The binder covered a largely helical surface of peptidyl-tRNA hydrolase from Batrachochytrium dendrobatidis, where nonpolar side chains lay among charged ones. The starting design, a 90-residue minibinder, met this surface mainly through its third and fourth helices and its C-terminal tail. All structures and binding effects described here were predicted by computation, and none was measured in a laboratory.

Target sequence: MSATLDCALDSNLASRIQSNPADDPLVMYIVLRKDLAKTWPSGSMVTQACHAVTKVLAKHPTDSRVVEYLDKLETMHKVVLGIKNLGQLRKLQELMCEAAMDHEEWVELPEDTVTAIATLPYRRSVALPFFKTTRCELYKN

Starting binder sequence: MSENEEFLEALLELFSDFGVNLLEVPKQIERFERGELSPAEKAHLRHSLEVIRAYIVIGRDMEENGEKFDADFPRDMLKEYRRANREGTF

The predicted pose of the binder on its target:
């Protein structure tokens, strides 16, 4: 390969390298229903997040996103978000399905309702627009 | 600069931060169809396509809800992405 072609390839690779993944981690996003939080103990809400995350990991143990995510256990990233109610959660799920953004939902019994979803691990760059433009907020209340 | 040119410029800047060279994607698709990509190049093309798909889906949803999908959106996303990277949040 000529020196000129090598130089052109290096220029294109430099663009990719400069924006590469030290700043774009894999993240699992968990979305909890804020309406349930009004009456459920905080420990119960935390448990719903744990259920959803556990379901992702148990159902997708060989998915390359999961394997890569778990390879760096000491630096795992999770973000817990809240959404107003079930209707808004279902609208979010429809949008994620349209974009093929994989996730699992947790159905709590005996209430028989979806309490949480958790995504498979996604790069922040991929996930940011879904959660920035929907009615999700960092879970604080 | 036209509104479309401003939007494209903002989108290219944002995608560059995501490691996506939007202008090279069609060439990489052609190379993929010819079996010319290494495993690393395939993974990178997958990432690029996931980002592009996310923005198409979100843009369509914003327009259906009467929200403007113009240059302000990728500019806001770039600010939020850089903030999240700095702070280790989101």
């Amino acid at each position: 390969m000529s020196a000129t072609l090598d130089c052109a390839l290096d220029s294109n690779l430099a663009s990719r390298i400069q924006s590469n993944p030290a700043d774009d981690p894999l993240v699992m996003y968990i979305v909890l229903r804020k309406d349930l939080a009004k009456t459920w103990p905080s420990g119960s809400m935390v448990t719903q997040a744990c259920h959803a995350v556990t379901k992702v990991l148990a159902k997708h143990p060989t998915d390359s996103r999961v394997v890569e995510y778990l390879d760096k256990l000491e630096t795992m990233h999770k973000v817990v978000l809240g959404i107003k109610n079930l209707g808004q959660l279902r609208k979010l799920q429809e949008l994620m399905c349209e974009a093929a953004m994989d996730h699992e939902e947790w159905v709590e019994l005996p209430e028989d309702t979806v309490t949480a979803i958790a995504t498979l691990p996604y790069r922040r760059s991929v996930a940011l627009p879904f959660f920035k433009t929907t009615r999700c907020e960092l879970y604080k209340n | 600069m036209s509104e479309n040119e401003e939007f494209l410029e903002a989108l290219l800047e944002l995608f560059s931060d995501f490691g996506v060279n939007l202008l090279e994607v069609p060439k990489q698709i052609e190379r993929f169809e010819r079996g010319e990509l290494s495993p690393a190049e395939k993974a990178h093309l997958r990432h690029s396509l996931e980002v592009i798909r996310a923005y198409i889906v979100i843009g369509r949803d914003m327009e259906e809800n009467g929200e403007k999908f113009d240059a302000d959106f990728p500019r806001d996303m770039l600010k939020e992405y850089r903030r999240a990277n700095r702070e280790g949040t989101f």

The binder's third helix lay across the target's L95, E98, A99, V126, P129, F130 and T133. Its fourth ran past the target's D23, D24, R124, S125, L128 and K132, and its last residue, F90, reached the target's strands at Y29 and L81. Every swap below was made in the binder.

## Round 1: position 18

Predicted binding to the target improved under F18→M. In the first helix, methionine rested against the target's S125, as phenylalanine had. The pose shifted, however, and the binder's V51 gained contact with the target's S125 and V126. The slimmer, more flexible side chain may have let the helices settle closer. M18 was carried forward.

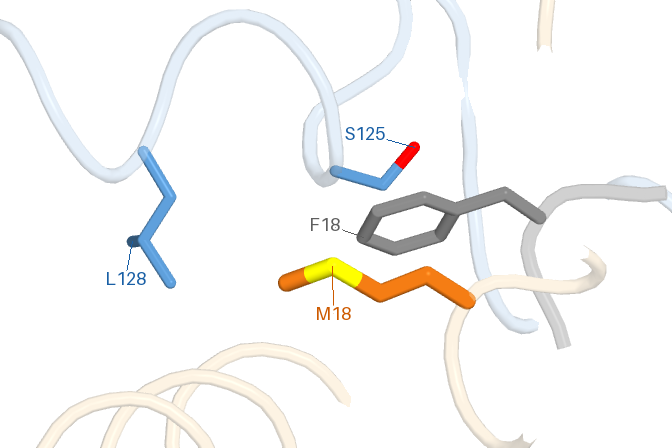
F18→M beside the target's S125 and L128, with the old side chain gray, the new one orange and target residues blue. Dashes in these pictures mark polar contacts in a single prediction; the text counts only contacts that most of the models share.

## Round 2: positions 40 and 44

Grafting A40→V and H44→F onto the best design so far left its predicted grip about the same. Both sat early in the third helix. Position 40 went from grazing the target's L13 to grazing I17, and phenylalanine lay against I17 much as histidine had. The pose moved, but extra hydrophobic bulk at this edge seemed to add little, and neither swap was kept.

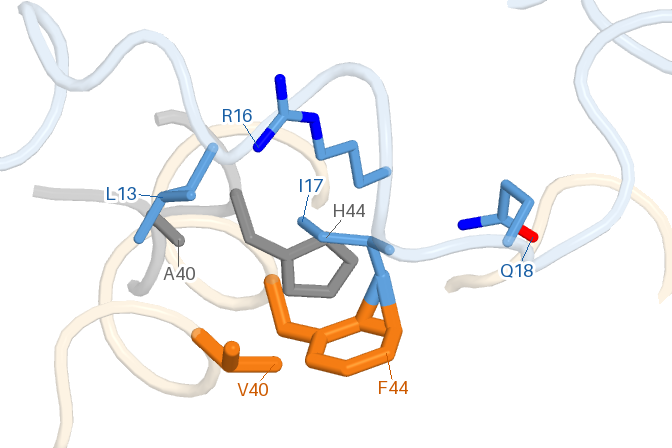
H44→F and A40→V near the target's L13, R16, I17 and Q18.

## Round 3: position 21

In terms of predicted binding, N21→F was a large step backward. This loop asparagine had made no steady contact with the target, yet the variant could not be placed on the target with confidence. The contacts offered no explanation, although a bulky aromatic ring may have disturbed a loop suited to a small polar residue. N21 stayed.

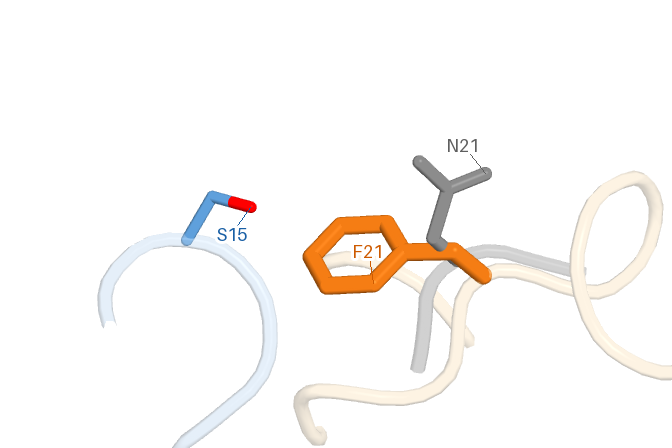
N21→F near the target's S15, with the variant laid onto the earlier design's pose.

## Round 4: positions 61 and 90

When the binder took on D61→Y and F90→L, the result was little change in computed binding. In the third helix, tyrosine kept aspartate's contact with the target's L95 and added T133. At the tail, leucine preserved the backbone hydrogen bonds to the target's Y29 and R124, but gave up L81, F131 and L138 while picking up L128. A gain and a loss may have cancelled in the shifted pose. The pair was set aside.

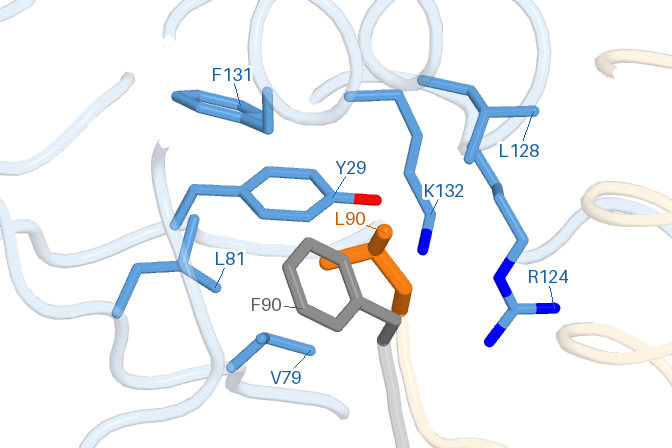
F90→L among the target's Y29, V79, L81, R124, L128, F131 and K132.

## Round 5: positions 50 and 85

Swapping in E50→F and N85→P left a design predicted to bind more weakly. Phenylalanine simply took over glutamate's contact with the target's V126. Proline, in the fourth helix, touched the target's P25 and R124 but lacked asparagine's hydrogen bonds to D23 and R124. The pose shifted, and although the binder's backbone found new bonds to that arginine, its E80 lost a salt bridge with the target's K132. Proline's tendency to disrupt helices was a plausible cause, but it was not tested alone. Both swaps were dropped.

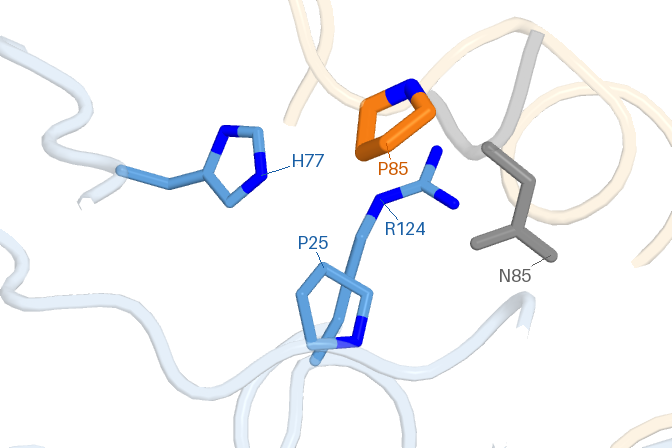
N85→P near the target's P25, H77 and R124, with the old binder laid onto the new pose.

## Round 6: position 18

Under the M18→Q variant, the modelled interaction with the target was disfavoured. Glutamine still touched the target's S125 and added a hydrogen bond to its backbone. Meanwhile the binder's V51 lost S125, and its Y81 lost both packing and a hydrogen bond with the target's D24. In this setting, the new polar bond apparently did not repay those neighbouring losses, and M18 remained.

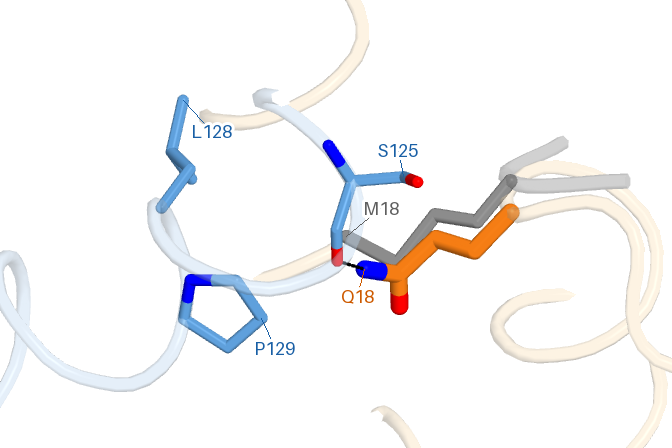
M18→Q beside the target's S125, L128 and P129.

## Round 7: positions 81 and 90

Predicted binding was roughly preserved under Y81→W and F90→L. In the fourth helix, tryptophan covered the same target residues as tyrosine (D24, R124, S125 and L128), without the hydrogen bond to D24. Leucine again withdrew from the target's L81, F131 and L138, while the shifted pose let the binder's H47 hydrogen-bond to the target's S125. A broad aromatic face seemed more important at position 81 than the hydroxyl. Neither swap was adopted.

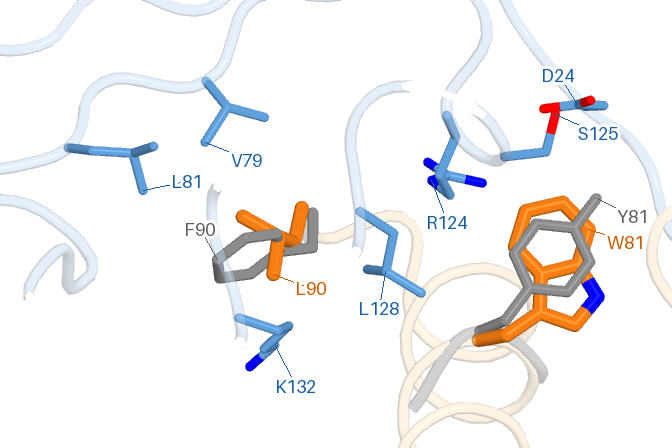
F90→L and Y81→W with the target's D24, V79, L81, R124, S125, L128 and K132.

## Round 8: position 57

Grafting V57→A onto the best design so far greatly loosened its predicted grip. From the middle of the third helix, valine had nestled against the target's L95, E98 and A99. With alanine, no reliable binding pose emerged. Removing the two methyl groups probably left a gap in the central packing, so V57 was retained.

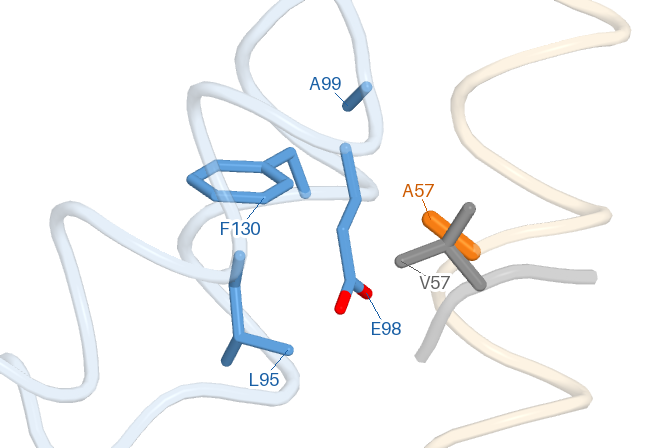
V57→A facing the target's L95, E98, A99 and F130.

## Round 9: positions 4, 50 and 60

For predicted binding, the combination of N4→E, E50→M and R60→K was a step backward. Position 4, in the first helix, made no lasting target contact in either form. Methionine kept the target's V126 and added Y122, while lysine failed to maintain arginine's salt bridge with the target's E98. The pose also moved. The lost bridge may have contributed here, but the three effects could not be separated, and the set was discarded.

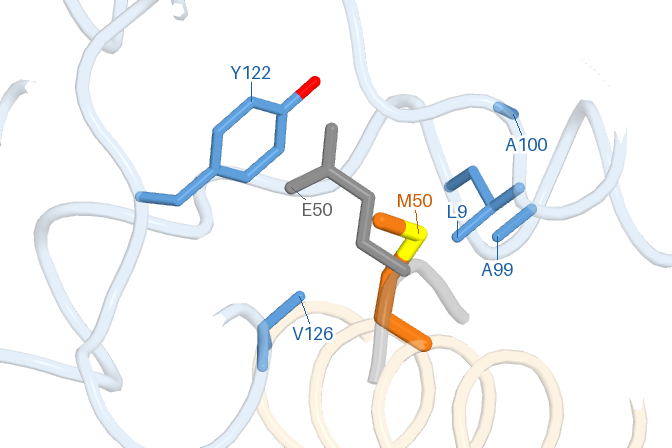
E50→M near the target's L9, A99, A100, Y122 and V126.

## Round 10: positions 54 and 58

Once the binder took on A54→V and I58→V, the result was an improvement in computed binding. These sites lay one turn apart on the third helix. V54 added the target's P129 to alanine's contact with F130, while V58 released P129 and kept F130 and T133. As the pose adjusted, the binder's M18 reached the target's P129 and its R53 reached A100, though a few contacts lapsed, including the hydrogen bond from the binder's Y81 to the target's D24.

Enlarging one side chain while trimming its neighbour probably matched this nonpolar ridge better. Both valines were carried forward, with neither earning the credit alone.

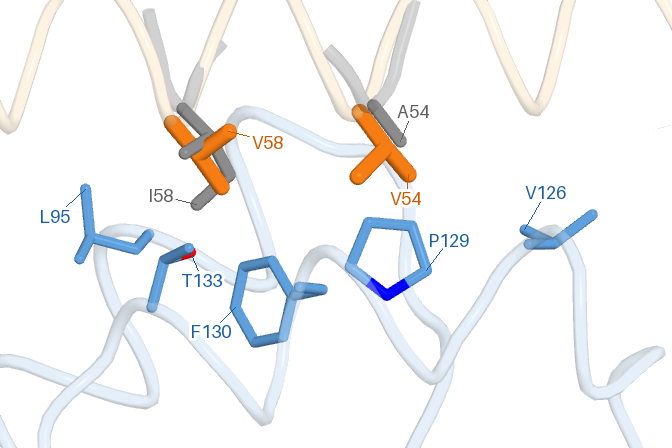
I58→V and A54→V against the target's L95, V126, P129, F130 and T133.

## Round 11: positions 60, 61 and 80

Swapping in R60→K, D61→Y and E80→F made the design a stronger predicted binder. Lysine only brushed the target's E98, giving up the salt bridge. Tyrosine extended beyond the target's L95 to T133 and T134 and hydrogen-bonded to R135. In the fourth helix, phenylalanine traded glutamate's salt bridge with the target's K132 for packing against that lysine and L128. The binder's M62 also replaced its F73 against the target's T133.

Exposed salt bridges often contribute little because water competes for the charges, so the broader aromatic packing plausibly outweighed them. All three swaps were carried forward.

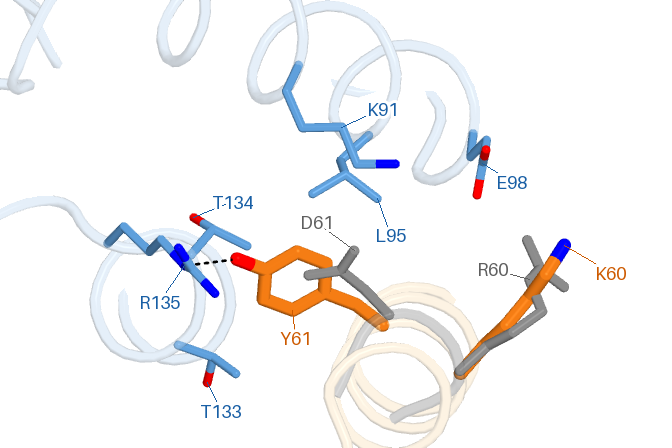
D61→Y and R60→K near the target's K91, L95, E98, T133, T134 and R135.

## Round 12: positions 21 and 50

Under N21→D and E50→Q, the modelled interaction was essentially unaffected. Aspartate, like asparagine, formed no steady target contact, and glutamine leaned on the target's V126 as glutamate had. The binder's R53 gained a hydrogen bond to the target's E98 backbone, while its V54 lost V126. Both swaps conserved side-chain shape, which may explain the tolerance. Neither was kept.

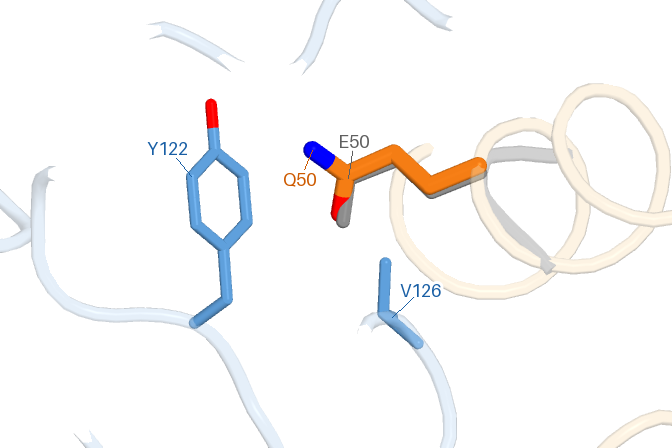
E50→Q beside the target's Y122 and V126.

## Round 13: positions 18 and 89

Predicted binding held about steady under M18→Q and T89→S. Glutamine again hydrogen-bonded to the target's S125 backbone but gave up methionine's contact with P129. In the tail, serine skimmed the target's R124 just as threonine had. Elsewhere, the binder's R53 bonded to the target's E98 backbone and its Y61 lost T133. The milder outcome than in round 6 could have reflected the intervening swaps or S89. The best design so far stood.

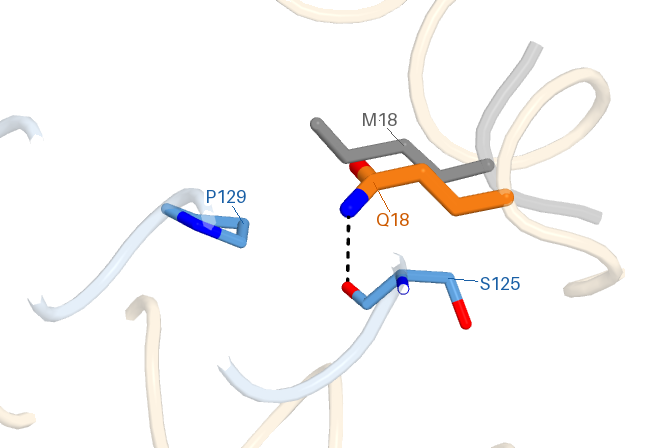
M18→Q beside the target's S125 and P129.

## Round 14: positions 50, 54 and 80

Grafting E50→Q, V54→L and F80→L onto the best design so far sharply weakened its predicted hold. Glutamine still touched the target's V126. L54 reached the target's A99 and M101 but lost P129, and the pose shifted. L80 retained only the target's K132, and the binder's Y81 also slipped off the target's L128, which its M77 now touched. Since E50→Q had been tolerated in round 12, the leucines were the likelier causes, perhaps too long at 54 and too small a surface at 80. All three swaps were dropped.

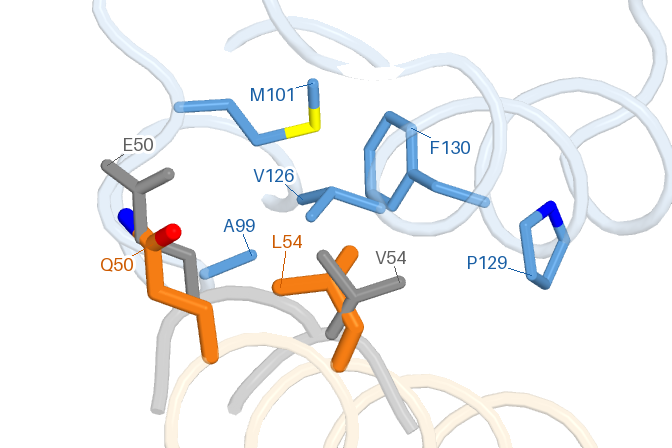
V54→L and E50→Q near the target's A99, M101, V126, P129 and F130.

## Round 15: positions 61, 80 and 90

Judged by predicted binding, Y61→D, F80→E and F90→L together were a step backward. Aspartate kept only the target's L95, and glutamate restored the K132 salt bridge at the expense of L128. Leucine once more left the target's L81, F131 and L138, and the shifted pose brought the binder's R83 near the like-charged target K132. As F90→L had appeared in two neutral rounds, the result supported the value of the aromatic pair at 61 and 80 without separating them. The variant was not adopted.

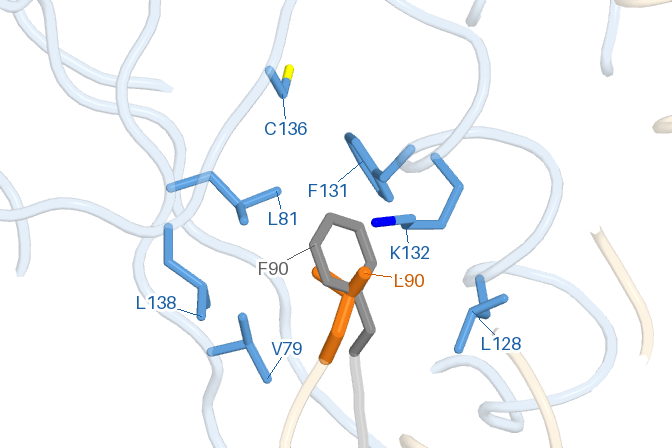
F90→L among the target's V79, L81, L128, F131, K132, C136 and L138.

## Round 16: positions 40, 47 and 65

When the binder took on A40→W, H47→N and N65→Q, all in the third helix, the result was a loss of computed binding. Tryptophan, like alanine, found no steady target contact. N47 exchanged histidine's packing on the target's R123 for a hydrogen bond to S125, and Q65 turned a glancing contact with the target's R135 into a hydrogen bond. The contacts did not clearly explain the decline, though bonds at the wet rim may have been worth less than the lost packing. None of these swaps was kept.

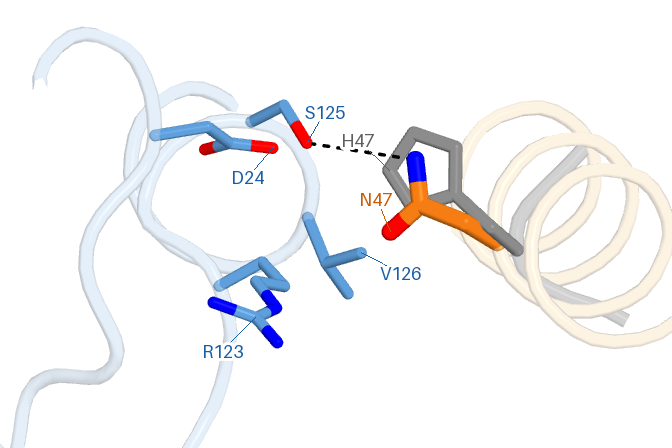
H47→N near the target's D24, R123, S125 and V126.

## Round 17: positions 50 and 90

Swapping in E50→D and F90→I left the design a weaker predicted binder. The shorter aspartate still met the target's V126. Isoleucine, however, abandoned the target's L81, L128, F131, K132 and L138 for V79, and its backbone bonded to R124 instead of Y29. The binder's Y81 also lost the target's L128. Isoleucine, branched close to the backbone, may have fitted this pocket less well than leucine or phenylalanine, although D50 could have contributed. Both swaps were set aside.

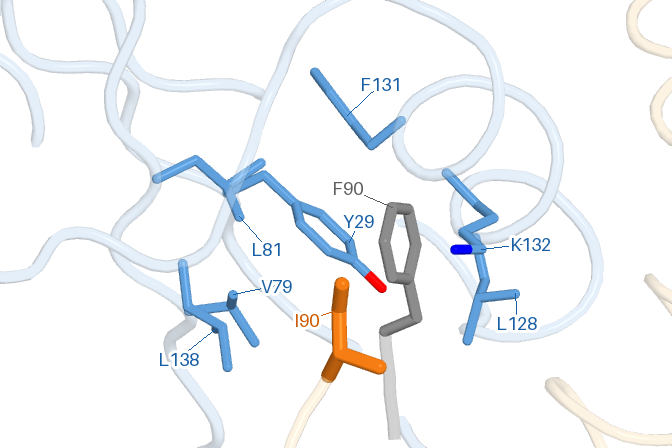
F90→I with the target's Y29, V79, L81, L128, F131, K132 and L138.

## Round 18: positions 27, 53 and 81

Under K27→R, R53→Y and Y81→H, the modelled interaction was strongly disfavoured. Position 27, in the second helix, had no steady target contact before or after. Y53 kept the target's A99 and bonded to the E98 backbone but lost A100. H81 only grazed the target's S125 and L128, where tyrosine had packed against both and R124. The binder's M18, V54 and V58 also lost central contacts, despite some gains elsewhere. Given the earlier tolerance of tryptophan, histidine was plausibly too small and polar, though Y53 may have shared the cost. The set was discarded.

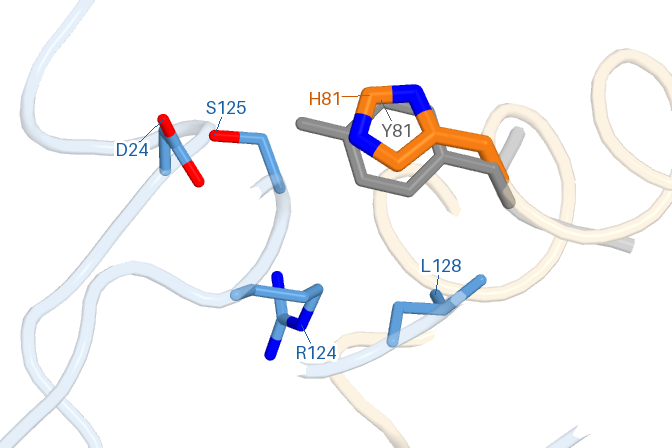
Y81→H facing the target's D24, R124, S125 and L128.

## The resulting design

The best design overall came from round 11 and carried F18→M, A54→V, I58→V, R60→K, D61→Y and E80→F. It was predicted to bind far better than the starting design, with a confidently modelled interface.

Final binder sequence: MSENEEFLEALLELFSDMGVNLLEVPKQIERFERGELSPAEKAHLRHSLEVIRVYIVVGKYMEENGEKFDADFPRDMLKFYRRANREGTF

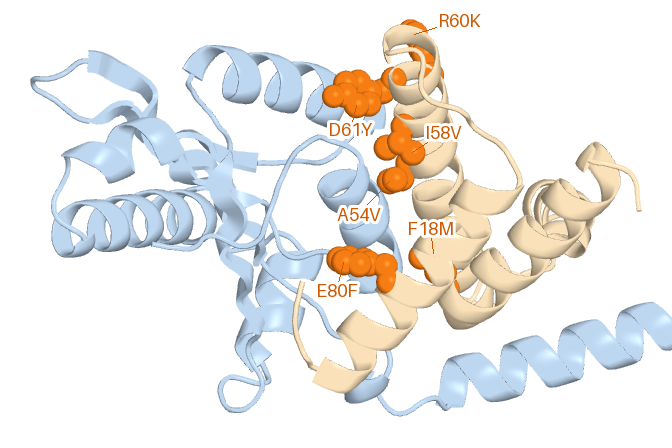
The whole final complex, with the target pale blue, the binder pale orange and side chains that differ from the start as orange spheres.

## What the target favoured

The predictions favoured compact, branched side chains at the centre. Valines at binder positions 54, 57 and 58 together covered the target's E98, A99, V126, P129, F130 and T133, with methionine at 18 alongside S125 and P129.

Around that centre, they favoured large aromatic residues. The binder's Y61 spanned the target's L95 and T133 to R135, and its F80 and Y81 covered L128 and the flanking R124, S125 and K132, with tryptophan also tolerated at 81. Its F90 filled the pocket at the target's L81, F131 and L138, where leucine was tolerated in some combinations. Glutamate or glutamine suited binder position 50, and a small polar residue suited 21.

The clearest swaps to avoid were alanine at binder position 57 and phenylalanine at 21. Leucine at 54 or 80, histidine at 81, proline at 85 and isoleucine at 90 were also suspect, though each was tested only alongside other swaps. Overall, the predictions favoured close-fitting nonpolar packing over extra hydrogen bonds or salt bridges at the rim.